# Designing a minibinder against a Streptomyces DsbA family protein

The target is a DsbA family protein from an unclassified Streptomyces, possibly a single domain of the full protein.

Target sequence: MNDSSPASSPASAASSGSVPAPVLDVWCELQCTDCRTALTDLRILRERFGDRLELRLRHFPLEKHRHSFAAAQAAEEAAEQGKGWEYVEAVLGRAEELDRRGKALLVEVAAGLGLDAEEFDTALIDGRHILIVDADQAEGKAIGVTGTPTYVIDGERLDGGKSQEGLRARIEEIADRLLAGQS

Starting binder, 72 residues: MSRRRRRRLERLTERAISRAASSESEAEALREAAGSPYFQGFLELIADTDDDEEAEALIERYFERVLAWIRN

Predicted structure:
Amino acid sequence: MNDSSPASSPASAASSGSVPAPVLDVWCELQCTDCRTALTDLRILRERFGDRLELRLRHFPLEKHRHSFAAAQAAEEAAEQGKGWEYVEAVLGRAEELDRRGKALLVEVAAGLGLDAEEFDTALIDGRHILIVDADQAEGKAIGVTGTPTYVIDGERLDGGKSQEGLRARIEEIADRLLAGQS
Amino acid sequence: MSRRRRRRLERLTERAISRAASSESEAEALREAAGSPYFQGFLELIADTDDDEEAEALIERYFERVLAWIRN
Repeated sequence: MNDSSPASSPASAASSGSVPAPVLDVWCELQCTDCRTALTDLRILRERFGDRLELRLRHFPLEKHRHSFAAAQAAEEAAEQGKGWEYVEAVLGRAEELDRRGKALLVEVAAGLGLDAEEFDTALIDGRHILIVDADQAEGKAIGVTGTPTYVIDGERLDGGKSQEGLRARIEEIADRLLAGQS
Repeated sequence: MSRRRRRRLERLTERAISRAASSESEAEALREAAGSPYFQGFLELIADTDDDEEAEALIERYFERVLAWIRN
């Protein structure tokens, strides 16, 4: 880590001097094939920055995609069971299948990742993830998200829907700047 | 939440179930979901919504998410 973290001092009341990692929010929904393309960039960013950049999935289900809300809730349950990114990657990799198969695909992916199938189904029936998904969608709308994927880092919104050329480079530039400011 | 507000929200919940469910089987599934701590927490969040129509619509939206999974 590039760290200008202050050294801990025995005389200090606070033992930590670290700054929270910058956050890249990515507003996505799981029937969106552009979000599938975004996974390649996110994988590269994760490899380059590791824990120095926090990647955070924000749900933005689209009304025109009939399985979008269910898929978002399913991804939250997969995350609760420790397989959130694996689930998102697997479902996005099969986004065209999701359109045709709906719940059958969502359950199949969960089973393939070894998730607890009974708990998975219970979570979707009792609605435990509804509020989180709706809150993400509402926040996205409030900051001007109109499509997916949309990225936010350091307060800058970057629209990734139609053209993603140079988008990862811009994200890397902002992240490098933020991290260099810590040295 | 007050006892009065809880009784009101419970009445609105039954109305929302009746409007959302297309069968007795679905109505029973929604009543089961309504007994969960997650739905009870949701009712606490909307307890200050004074307009009955608005509160019922919020409850109905919650149930449509549940039904989407059941019906899928």

The target's site is mostly helical. It combines hydrophobic residues (F69, L106, V107, F120, L124, I125, I130, L131) with polar and charged ones (H67, K103, D121, D126, R128, D134), and includes loop residues E63, G102 and G127. The starting binder meets it with Y38 and F42 from helix 3, Y62, R65, V66 and W69 from helix 4, and the terminal N72.

All structures and binding effects here are computed rather than observed. Each step mutates the best design so far and is compared with it.

## The aromatic side chains and the C-terminal end

Step 1. If the binder undergoes F42->R/W69->I, its complex with the target is predicted to form far less readily. Binder F42, in helix 3, rests on target L131. Binder W69, in helix 4, lies against target K103, L106, V107, F120 and L124 and hydrogen bonds to D121 and K103. The variant cannot be placed reliably. Losing these rings probably strips away much hydrophobic contact, but the two effects cannot be separated.

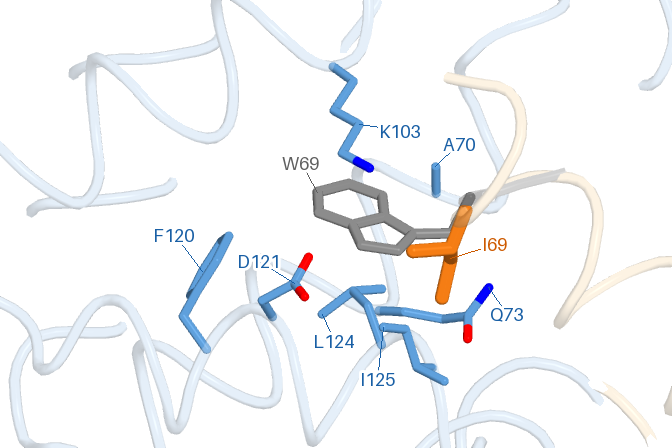
W69->I near target K103, F120, D121 and L124, with the variant laid onto the earlier pose (old side chain gray, new one orange, target residues blue). In every panel, a dashed line is a polar contact in that particular model; the text goes by what most predictions agree on, which may be fewer bonds.

Step 2. The N72->H variant is expected to bind the target worse. The binder's terminal N72 hydrogen bonds to target H67 and the K103 backbone, and touches G102. Histidine keeps only a contact with K103, suggesting that its ring cannot position a donor and acceptor as the amide does.

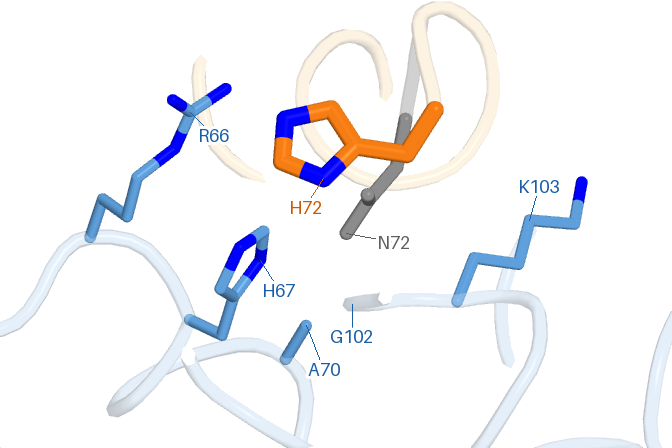
N72->H near target H67, G102 and K103.

Step 3. For I70->M, the predicted change in binding is a decrease. Binder I70, in helix 4, only grazes target K103, and methionine brushes both K103 and I125. These faint contacts do not explain the loss.

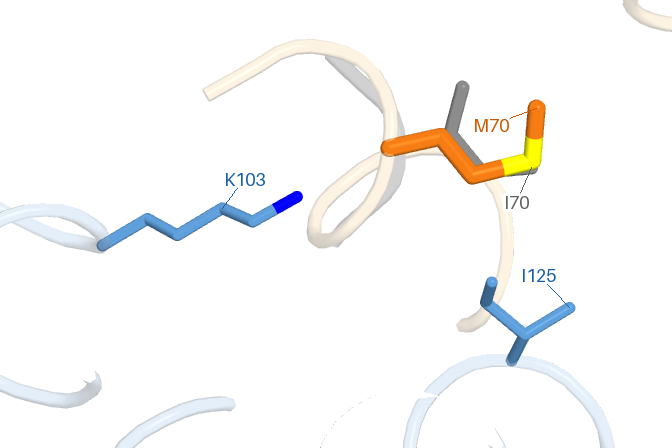
I70->M near target K103 and I125.

## Helix 4 and the scaffold around it

Step 4. Under V66->K, modelled binding is much worse. Binder V66, in helix 4, sits against target I125. Lysine instead touches I130 and forms a salt bridge with D134, with the binder in a different pose. A long, charged side chain seems ill-suited to the original hydrophobic spot, and the new salt bridge does not compensate.

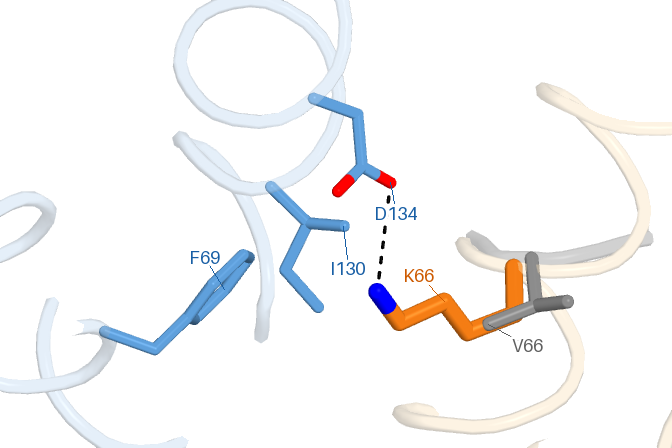
V66->K near target F69, I130 and D134, with the old binder laid onto the new pose.

Step 5. If the binder takes N72->L, the complex is expected to form less readily. Leucine touches target H67 and K103, but its hydrocarbon side chain cannot reproduce asparagine's hydrogen bonds. As with histidine, losing those bonds is the likely cost.

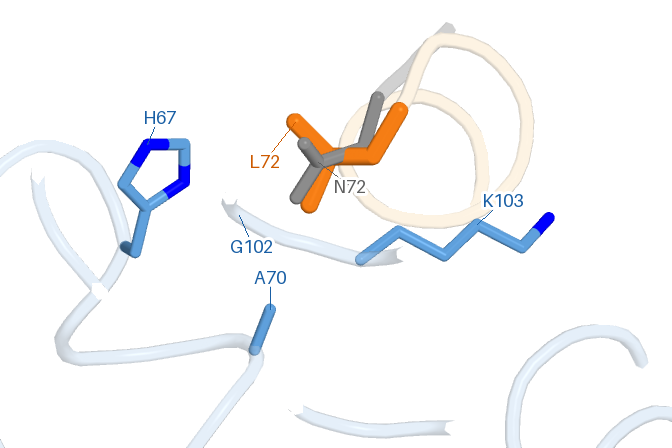
N72->L near target H67, G102 and K103.

Step 6. The V66->W variant is predicted to bind far worse. Where valine fits against target I125, tryptophan leaves the binder without a dependable placement. Hydrophobicity alone appears insufficient, and the indole is probably too bulky.

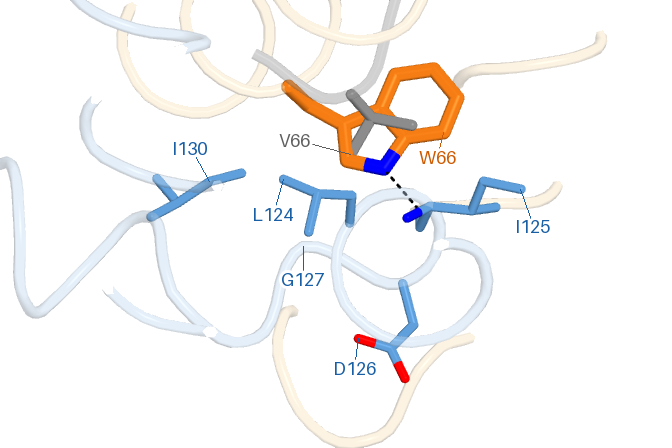
V66->W near target I125, G127 and I130.

Step 7. For R19->G, the computed change in binding is an increase. Position 19 is in binder helix 1, and neither residue makes lasting contact with the target, so the contacts offer no explanation. This becomes the best design so far, and G19 is carried forward.

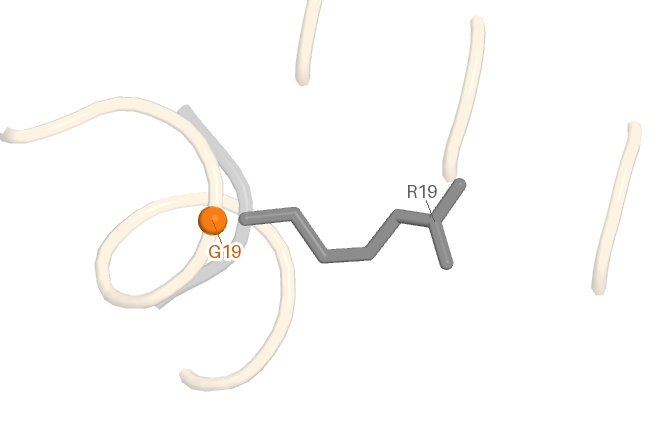
R19->G, with no target residue close enough to be drawn.

Step 8. Under V66->L, predicted binding is worse. Leucine touches target I130 instead of I125, while binder Y62 loses its hydrogen bonds to the target backbone at D126 and G127. Leucine branches one carbon farther out than valine, which may disturb how helix 4 sits.

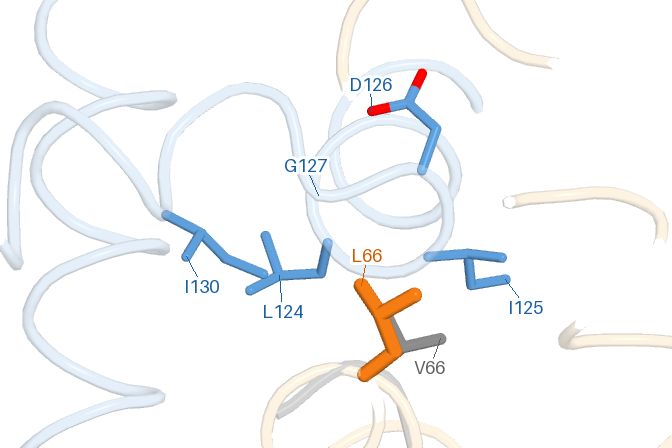
V66->L near target I125, D126, G127 and I130.

Step 9. If the binder undergoes Y38->T/F42->I, the modelled complex forms far less readily. In helix 3, binder Y38 lies against target D126 and R128, and F42 against L131. With both rings gone, no reliable binding arrangement emerges. The smaller side chains may fail to reach this patch, though neither can be singled out.

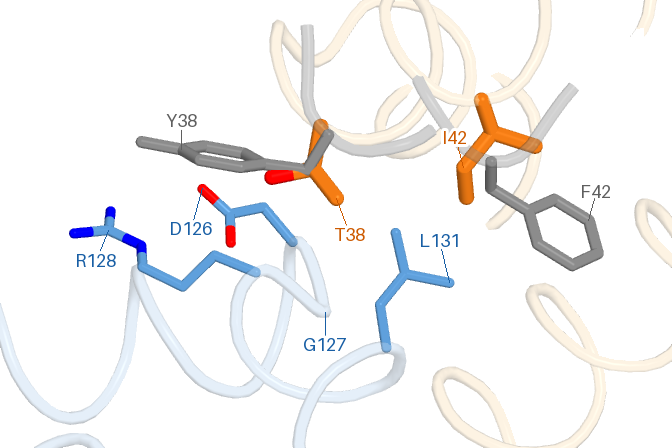
Y38->T/F42->I near target D126, R128 and L131.

Step 10. The V66->I variant is predicted to bind the target better. Isoleucine keeps valine's contact with target I125 and adds one with G127. Like valine, and unlike leucine, lysine or tryptophan, it branches at the beta carbon. That shape probably preserves the fit while the extra carbon fills a little more space. I66 joins G19 in the best design so far.

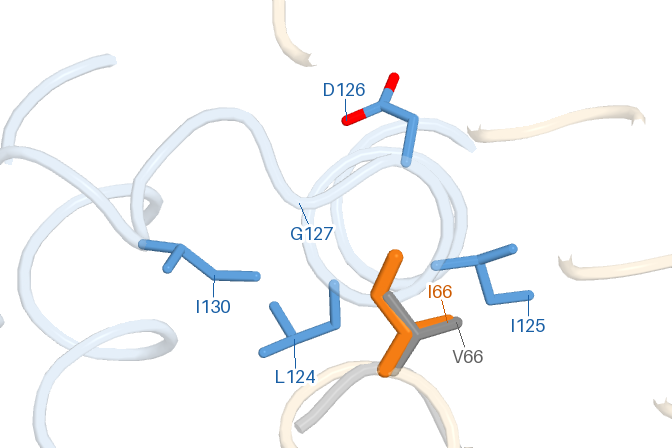
V66->I near target I125 and G127.

## The tyrosines along target residues 126 to 130

Step 11. For Y38->L, the predicted change in binding is a large decrease. Leucine retains tyrosine's contact with target R128 but loses D126. Elsewhere, binder Y62 and N72 lose hydrogen bonds to the target backbone at G127 and K103, respectively. The broad tyrosine ring may therefore help seat the whole binder.

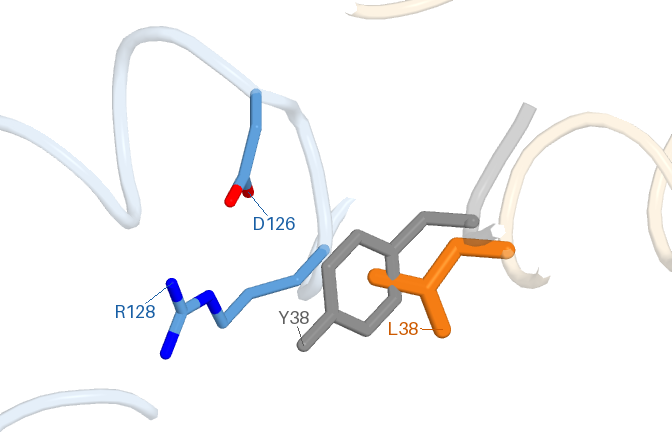
Y38->L near target D126 and R128.

Step 12. Under Y62->F/N72->H, binding is expected to be worse. Binder Y62, in helix 4, hydrogen bonds to the target G127 backbone and touches I130. Phenylalanine contacts both but lacks the hydroxyl for that bond. Binder H72 loses asparagine's hydrogen bonds and only skims target R66, H67 and K103. Since N72->H was already unfavorable alone, the effect of Y62->F remains uncertain.

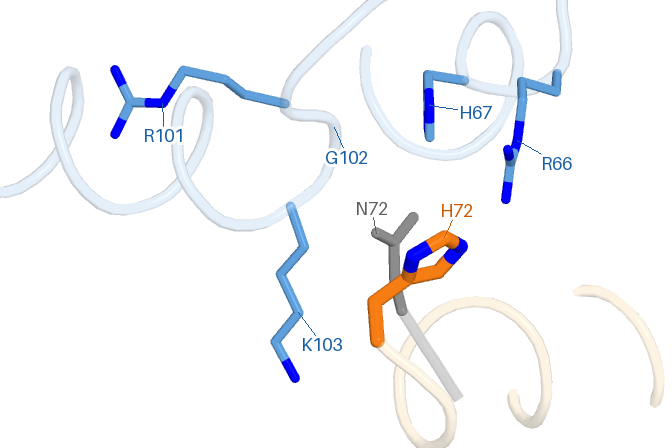
N72->H near target R66, H67 and K103.

Step 13. If the binder takes Y62->Q, the complex is predicted to form less readily. Glutamine still touches target I130 but loses the hydrogen bond to G127. A flexible amide seems a poor substitute for a rigid ring tipped with a hydroxyl, though it is unclear which feature matters more.

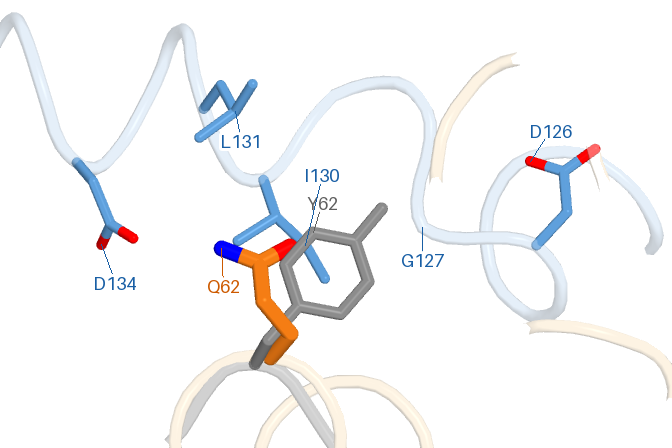
Y62->Q near target G127 and I130.

## The margins of the interface

Step 14. The G41->A/N72->Q variant is expected to bind the target better. In helix 3, binder G41 has no lasting target contact, whereas alanine lightly touches L131 and generally favors helices more. Binder Q72 gives up the contact with target G102 but, unlike histidine or leucine, keeps the hydrogen bonds to H67 and the K103 backbone. A salt bridge also appears between binder R61 and target E63. Either mutation could account for the gain, and both enter the best design so far.

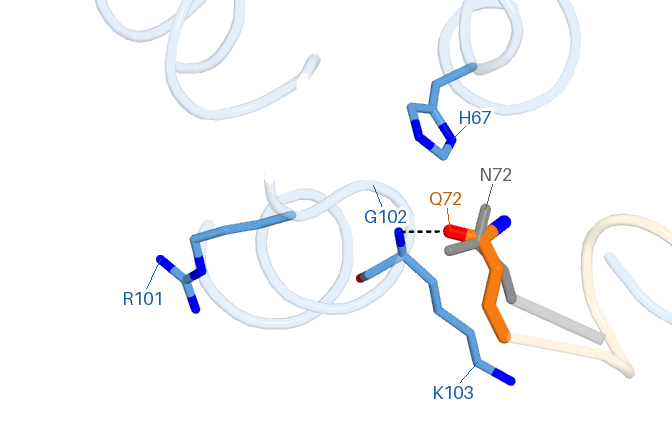
N72->Q near target H67, G102 and K103.

Step 15. Under E28->R, predicted binding is about the same. Position 28, in binder helix 2, has no persistent target contact with either side chain, which probably explains why reversing its charge matters little. The design keeps E28.

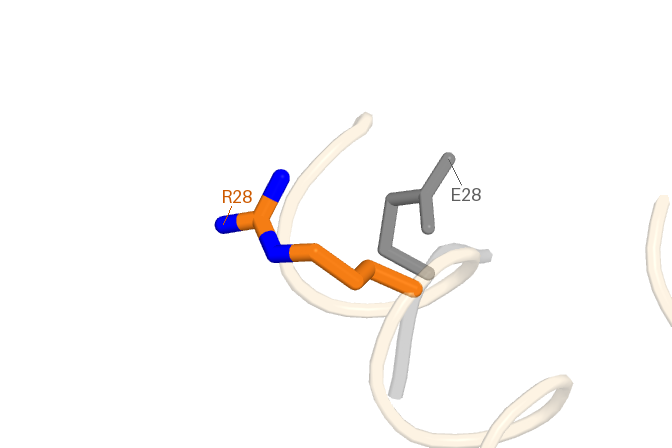
E28->R, with no target residue close enough to be drawn.

## The interface as a whole

The best design overall carries R19->G/G41->A/V66->I/N72->Q. It is predicted to bind far better than the starting binder, and its interface is modelled with confidence.

Final sequence: MSRRRRRRLERLTERAISGAASSESEAEALREAAGSPYFQAFLELIADTDDDEEAEALIERYFERILAWIRQ

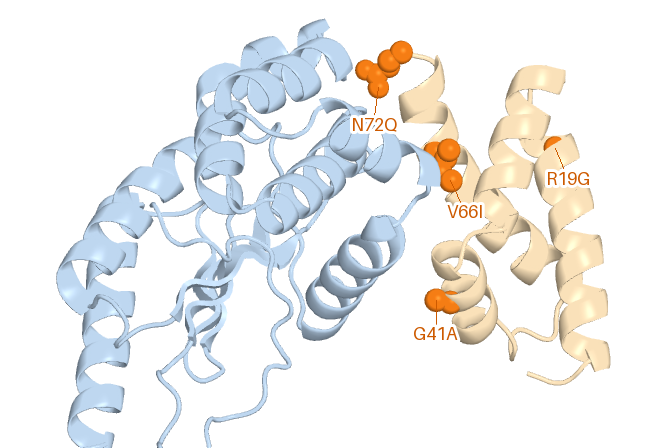
The final complex, with the target pale blue, the binder pale orange and side chains that differ from the start as orange spheres.

The predictions favor a hydrophobic center on binder helix 4. W69 reaches target L106, V107, F120 and L124 while hydrogen bonding to D121, although it was never mutated alone. Position 66 does best with a compact, beta-branched side chain against target I125, with isoleucine ahead of valine. Tyrosine is preferred to glutamine at 62, where it touches target I130, though its backbone hydrogen bond is absent from the final model.

On helix 3, they favor tyrosine at 38 against target D126 and R128. Binder F42 and L45 cover target L131, but their individual contributions are untested.

Around the edge, they favor an amide, asparagine or glutamine, at 72 to hydrogen bond with target H67 and K103. Binder R61 and R65, both unmutated, form modelled salt bridges with target E63 and D134.

The predictions argue against lysine, tryptophan or leucine at binder position 66, histidine or leucine at 72, methionine at 70, and trading the interface's aromatic rings for smaller or charged side chains.